# Mutating a minibinder against a DUF2155 protein

Our target was a DUF2155 domain-containing protein from Rhodobacterales.

Target sequence: MKSTWHAGAAALLALGLASAAQAQDDVSIGTGAVLRGLDKINGDTLDVTIPSGSAAMIGKLSVTMWECRYPQGDAAADAFAFMTITEPAKAPDPIFSGWMVGSSPAINALDHFRYDVWVLSCTTD

Starting minibinder: QQRRLRRILQIRAAIRRGVRMVASVRRLRRNNGGRNREALEELERSAIETAIQDILRVIRRNQ

Computed backbone of the complex, before any changes:
């Protein structure tokens, strides 16, 4: 009875750990993203690191970075970031909502007369 | 090591397919001289979404 209960408890703990390990299948999600902003009026650039779920200002734009995904095992190869962008001085509604591709930012670019914003990399710290 | 490289090349291939598809839709819009502007804008948004979902599917490997 006592050794059976200890074996059962150990098996449950092992199953719990195995379940947590299985939840990491093929998902390469960073802790945040490095974005680059360009002010097309004055030529200034700015690199901003934004943790997932956080927002930062790039010029007049408020950029909320929700999720950054990268190729498994190589965060330096590319980055795929989901973000929303607002211009709070003009309206609360997003002027951009979607995924950006670091190696090909033209696929889904912010359309703004002054600012360009795109993802450079995911953070993985 | 070789699995990681093969995966990177597969992801790059998906990105290239997405770039070509979006570029084709953008070329169609330019050649249409502004006719059907709203419908062609929606087609471009749909092409972008399709390209993104294809890329994300390849990154995940399985759904």
């Amino acid at each position: 009875m006592k050794s059976t209960w200890h074996a059962g408890a150990a098996a449950l703990l092992a199953l719990g750990l195995a379940s947590a390990a299985q939840a990491q299948d093929d998902v390469s999600i960073g802790t945040g993203a490095v974005l680059r902003g360009l002010d097309k009026i004055n030529g200034d650039t700015l690199d901003v690191t934004i943790p997932s779920g956080s927002a930062a200002m790039i010029g007049k734009l408020s950029v909320t970075m929700w999720e950054c995904r990268y190729p498994q095992g190589d965060a330096a190869a590319d980055a795929f970031a989901f973000m929303t962008i607002t211009e709070p001085a003009k309206a609360p509604d997003p002027i951009f909502s979607g995924w950006m591709v670091g190696s090909s930012p033209a696929i889904n670019a912010l359309d703004h007369f002054r600012y360009d914003v795109w993802v450079l990399s995911c953070t993985t710290d | 090591q070789q699995r990681r490289l093969r995966r990177i090349l597969q992801i790059r291939a998906a990105i290239r397919r997405g770039v070509r598809m979006v570029a084709s839709v953008r070329r169609l819009r330019r050649n249409n001289g502004g006719r059907n502007r709203e419908a062609l804008e929606e087609l471009e948004r749909s092409a972008i979404e399709t390209a993104i979902q294809d890329i994300l599917r390849v990154i995940r490997r399985n759904q």

Nobody measured binding here; every structure and outcome came from a computer prediction.

## Candidate 1: I48K

Let's begin in the binder's second helix, where I48K replaced a hydrophobic side chain with a positive one. The starting design, our current lead, had no reliable position on the target, so I48 had no known partners. The candidate ranked worse and was dropped. It had no reliable position either, which left no contacts to explain the result.

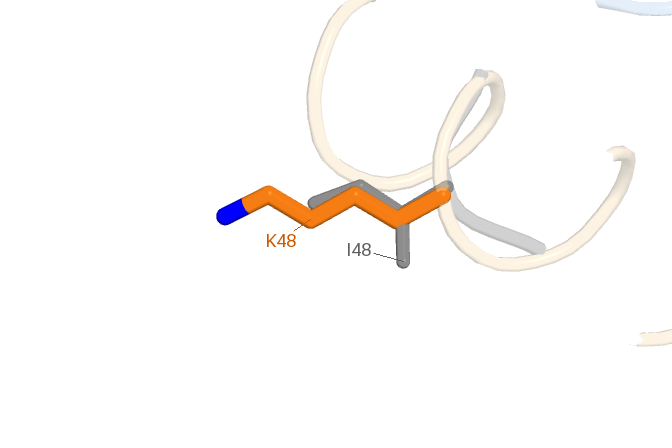
I48K, with the old binder laid onto the new pose, the old side chain gray and the new one orange; target residues, otherwise blue, are too distant to be drawn. Here and below, any dashes link polar atoms that lie close in one sampled model; a bond that most other predictions lack is treated as absent in the text.

## Candidate 2: I55V

Two turns along the same helix, I55V removed one carbon from another isoleucine with no assignable contacts. The calculation disfavored it. The binder's placement was still uncertain, so I can't tell you why so small a change mattered.

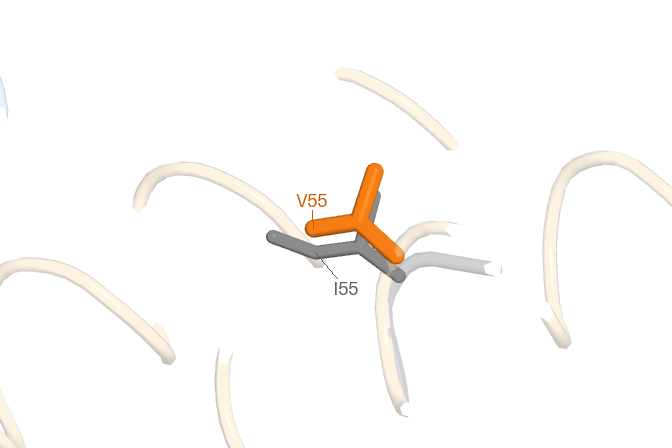
I55V, with the old binder laid onto the new pose and no target residue near enough to draw.

## Candidate 3: R7Q/I59L

Next, R7Q/I59L removed a positive charge from the first helix and moved a side-chain branch near the end of the second. Neither original residue had a defined partner. The pair was predicted to be harmful. No convincing complex emerged, and the two effects could not be separated.

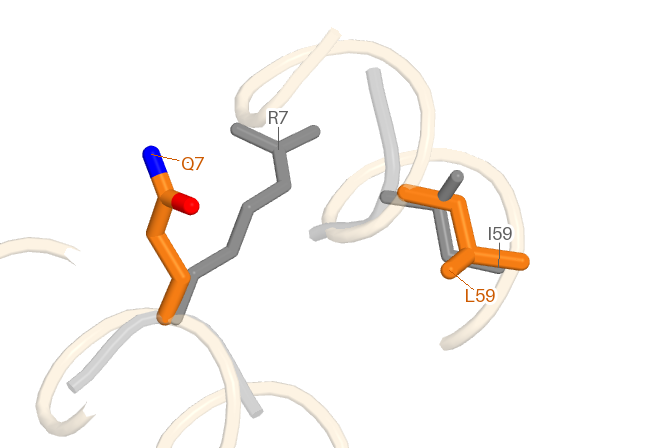
R7Q/I59L, with the old binder overlaid on the new pose and no target residue within drawing range.

## Candidate 4: I11V/I52W

I11V/I52W trimmed an isoleucine in the first helix and put a large aromatic ring in the second, again at positions without established contacts. This ranked below the current lead. The added hydrophobic surface came without any dependable docking arrangement.

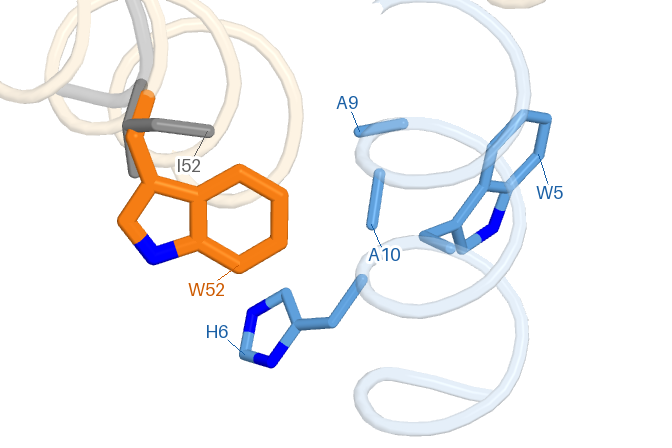
I52W near target W5, H6, A9 and A10, with the old binder laid onto the new pose.

## Candidate 5: I48W/I52W

What about two tryptophans? I48W/I52W placed them a turn apart on the second helix, replacing isoleucines whose partners were unknown. The modelled interaction got weaker. Large rings can bury plenty of surface, but this placement was too doubtful for us to interpret their surroundings.

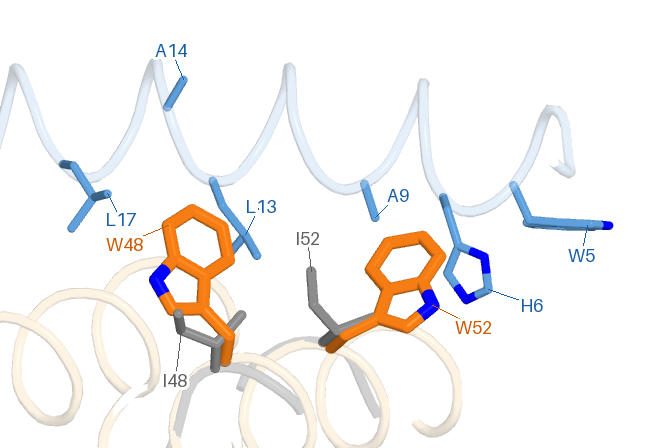
I48W/I52W with target W5, H6, A9, L13, A14 and L17, the old binder overlaid on the new pose.

## Candidate 6: I52T

I52T made binder position 52, still without a known partner, smaller and more polar. It was disfavored by the calculation, and the binder again found no definite site. Threonine is a relatively poor helix former, though that was only a possible explanation.

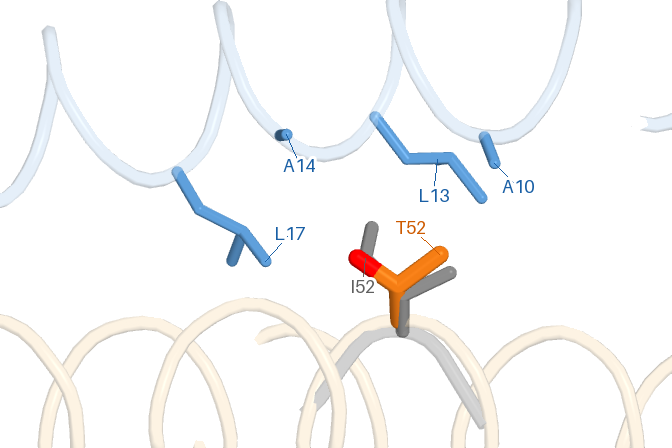
I52T with target A10, L13, A14 and L17, the old binder laid onto the new pose.

## Candidate 7: I52W/L56I

I52W/L56I combined the tryptophan with a leucine-to-isoleucine swap one turn further along. Neither old side chain had contacts we could trust. The candidate ranked worse, and its own uncertain placement offered no reason. The starting design remained the current lead.

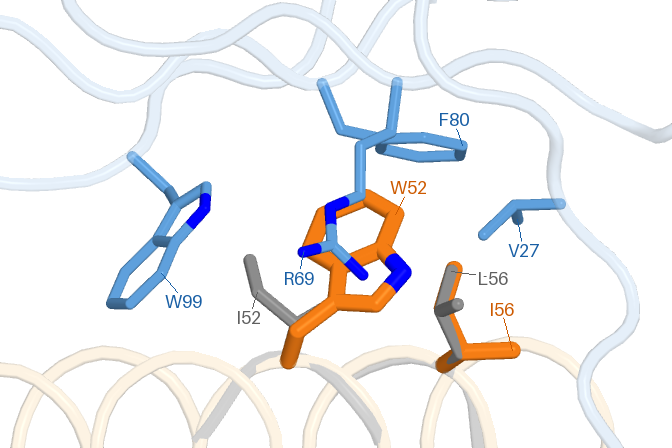
I52W/L56I with target V27, R69, F80 and W99, the old binder overlaid on the new pose.

## Candidate 8: V19E/R60E

V19E/R60E put a glutamate into each helix, replacing a valine in the first and an arginine in the second, both without defined partners. This candidate ranked far better and became the current lead, carrying both mutations forward.

Now we had an interface to read. Binder E19 hydrogen-bonded to target S104 and rested against both S104 and I107. Binder E60 formed a salt bridge with target R69. Valine could not have accepted that hydrogen bond, and an arginine facing R69 would probably have been repelled. Reducing the charge of this arginine-rich binder may also have helped. Because the mutations arrived together, neither could claim the gain alone.

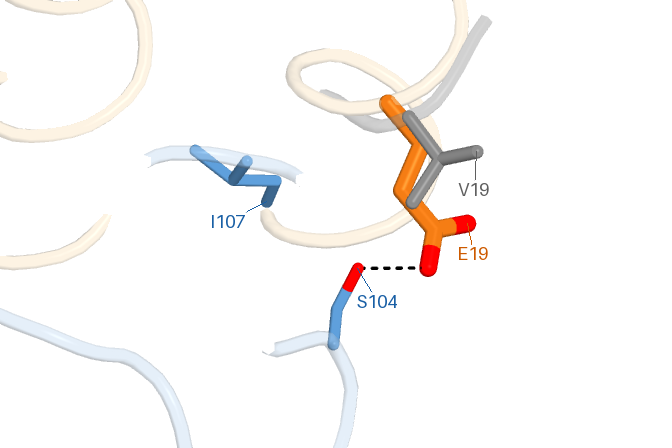
V19E beside target S104 and I107.

## Candidate 9: R7K/I52T

R7K/I52T changed two quite different binder positions. R7 had no consistent contact with the target, whereas I52 lay against target W99 and I107. The modelled interaction got much weaker, and the binder lost its defined placement. I suspect the threonine, which offered less nonpolar surface to those hydrophobic neighbors, but a contribution from R7K could not be excluded.

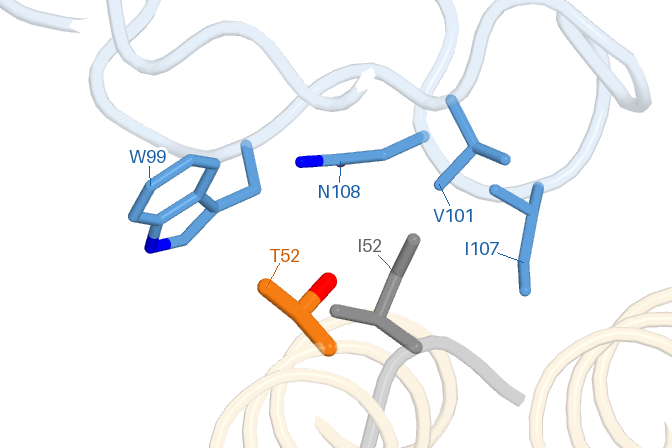
I52T among target W99, V101, I107 and N108.

## Candidate 10: I48E

I48E added another glutamate, this time where the binder's isoleucine leaned on target N108. The calculation strongly disfavored it, and no trustworthy complex remained. Notice that a polar neighbor did not guarantee a welcome for charge. With target I107 also nearby, glutamate may have had to shed water without gaining a compensating interaction.

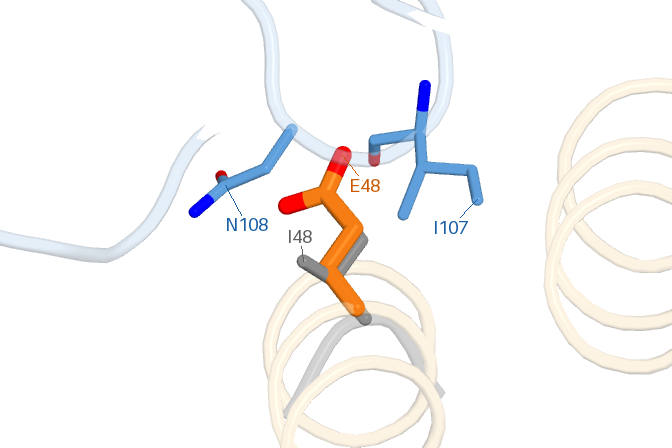
I48E beside target I107 and N108, with the variant laid onto the earlier design's pose.

## Candidate 11: I52L

I52L changed only the branching of the binder side chain that met target W99 and I107. It was predicted to be harmless, ranking about the same, and the current lead kept its isoleucine. Leucine preserved those contacts and also reached target N108. Apparently either medium-sized aliphatic residue suited this patch, and touching more of the target brought no automatic gain.

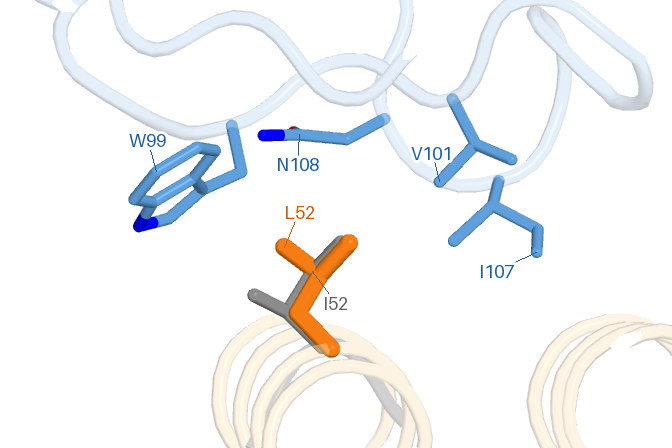
I52L among target W99, V101, I107 and N108.

## Candidate 12: R4L/L56I

R4L/L56I altered binder R4, which made a salt bridge from the first helix to target D74, and L56, which sat against target W99. The candidate ranked far worse and could no longer be placed reliably. Leucine could not replace the salt bridge, and isoleucine may have fitted the tryptophan less well. Either could have contributed.

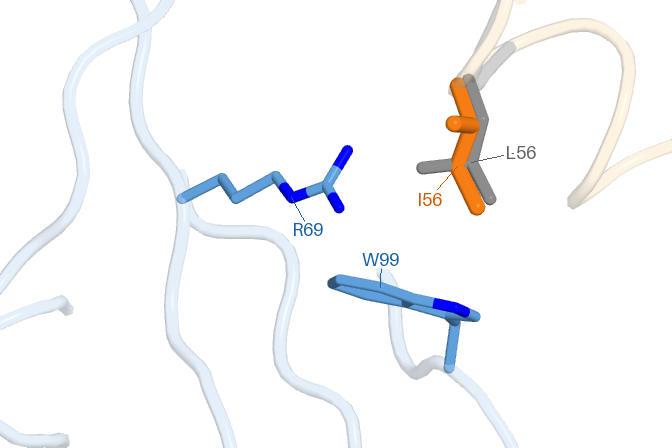
L56I near target R69 and W99, with the variant laid onto the earlier design's pose.

## Candidate 13: L56I/E60Q

In L56I/E60Q, the same swap beside target W99 came with neutralization of the binder glutamate that paired with target R69. The modelled interaction got weaker, so the current lead stayed.

Binder I56 still lay against W99, but Q60 only grazed R69, making the lost charge pairing a plausible cause. This complex also held its place despite L56I, which suggested that R4L had played a part in the previous, larger loss. Neither comparison isolated a mutation, however.

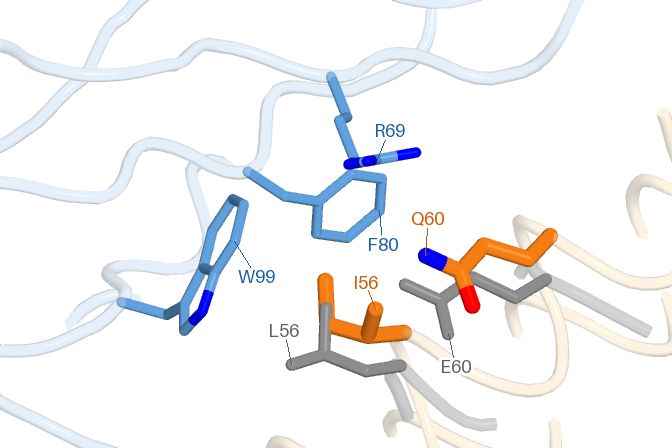
L56I/E60Q with target R69, F80 and W99.

## Candidate 14: I59L

I59L moved the branch on a side chain near the end of the second helix, where isoleucine contacted target F80. It ranked better and joined the current lead. Binder L59 kept the F80 contact and also settled against target R69. Leucine branches farther from the backbone, which probably let it fit between the aromatic ring and the long arginine side chain. Its greater preference for helices may have helped too.

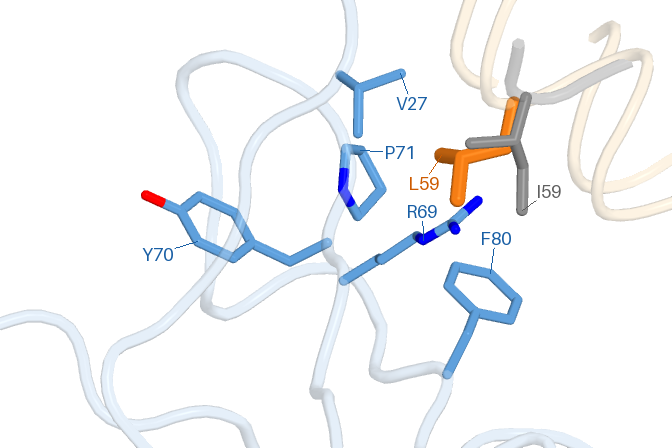
I59L surrounded by target V27, R69, Y70, P71 and F80.

## Candidate 15: R7Q

R7Q removed the charge from a first-helix arginine that, in the current lead, just brushed target D26 and Q72. The mutation was predicted to be helpful and was carried forward.

Binder Q7 made only glancing contact with target P71 and Q72, so the contacts did not really explain the gain. But recall candidate 3, where R7Q/I59L was disfavored in the starting design. Added one at a time after V19E/R60E, each was favored. Their value seemed to depend on the binder already having a defined site.

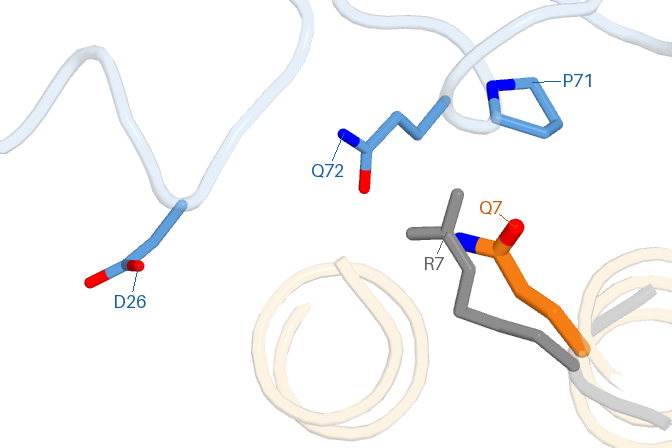
R7Q near target D26, P71 and Q72.

## Candidate 16: E19D/N62A

E19D/N62A shortened two binder side chains. E19 had hydrogen-bonded to target S104 and pressed against I107, while N62, late in the second helix, lightly touched target Q72. The calculation strongly disfavored the pair.

The binder shifted on the target. Its D19 still met I107 but had lost S104, and A62 had no persistent contact. Aspartate kept the charge yet may have been too short for the hydrogen bond, although the accompanying N62A left that unproven.

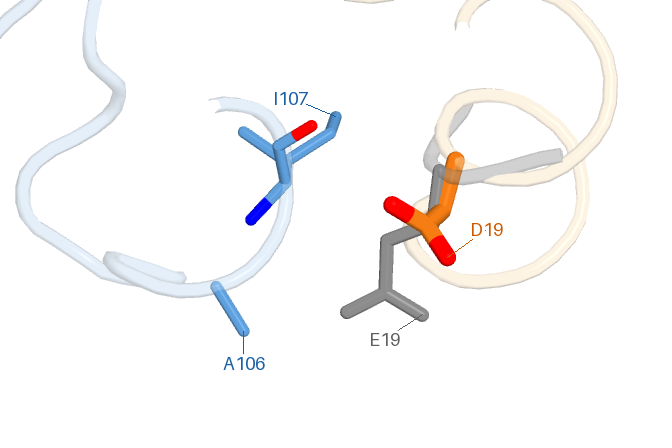
E19D with target A106 and I107, the old binder laid onto the new pose.

## Candidate 17: V22M

V22M put a longer, flexible hydrophobic side chain in the first helix, where valine only just reached target I107. The modelled interaction got far weaker, and the binder's position became uncertain. A light contact need not mean spare room: methionine may have crowded this edge of the interface, though there was no reliable structure to confirm it.

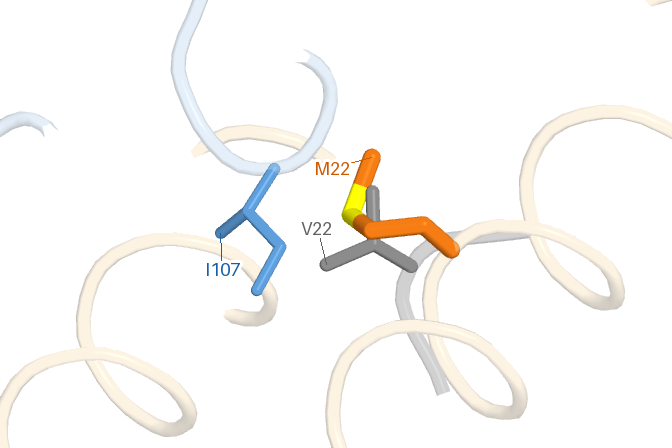
V22M beside target I107, with the variant laid onto the earlier design's pose.

## Candidate 18: I15Y/Q63N

I15Y/Q63N enlarged a first-helix residue nestled against target F80 and V101, and shortened the binder's terminal glutamine, which hydrogen-bonded to target S28 and lay against Q72. The candidate ranked far worse, with no dependable placement. Tyrosine may have been too bulky for that hydrophobic patch, and asparagine too short to reach S28; their shares of the loss were unknown.

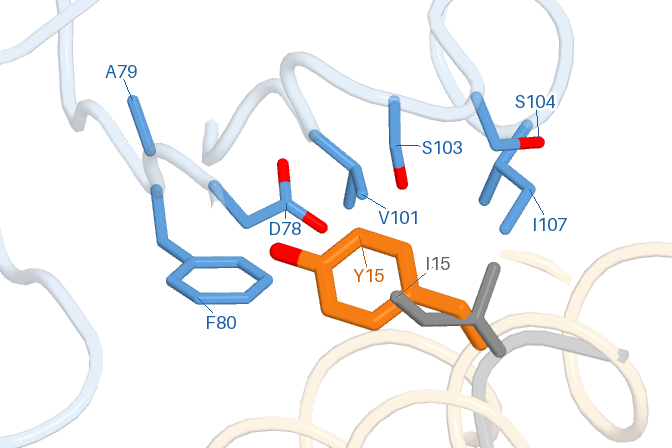
I15Y among target residues including F80, V101, S104 and I107, with the variant laid onto the earlier design's pose.

## The resulting design and what the predictions favored

The best design overall was candidate 15, which carried R7Q/V19E/I59L/R60E. It ranked far better than the start and had a confidently predicted interface.

Final sequence: QQRRLRQILQIRAAIRRGERMVASVRRLRRNNGGRNREALEELERSAIETAIQDILRVLERNQ

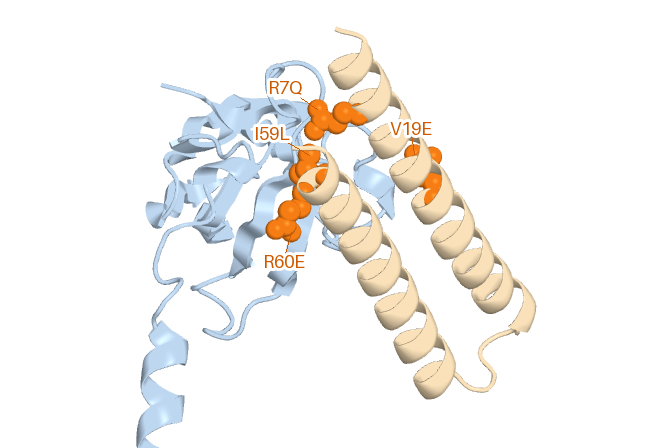
The whole final complex, with the target pale blue, the binder pale orange and the side chains that differ from the start as orange spheres.

So what did this target want? The predictions favored medium-sized aliphatic side chains across both helices. Binder I8 and I11 covered target P71, and I15 met target F80 and V101. On the second helix, I48 lay against target N108, I52 and L56 against W99, and I55 and L59 against F80. Leucine was preferred at binder position 59, where it also reached target R69, while position 52 accepted leucine or isoleucine.

Polar contacts framed that core. Binder E19 hydrogen-bonded to target S104, binder R26 to the backbone of target A106 and I107, and binder Q63 to target S28. Glutamates at binder positions 19 and 60 were favored as a pair, and glutamine beat arginine at 7 once the binder had a site. The salt bridges from binder R4 and E60 appeared in an earlier lead but were not among the final design's main contacts, so their roles were less certain.

The calculation argued against charge at binder position 48, threonine at 52 and methionine at 22. With less certainty, because these mutations came in pairs, it also argued against large aromatics at 15, 48 and 52, shorter side chains at 19 and 63, and removing the charges at 4 and 60. What it favored was a compact aliphatic face, edged with polar side chains long enough to reach their partners.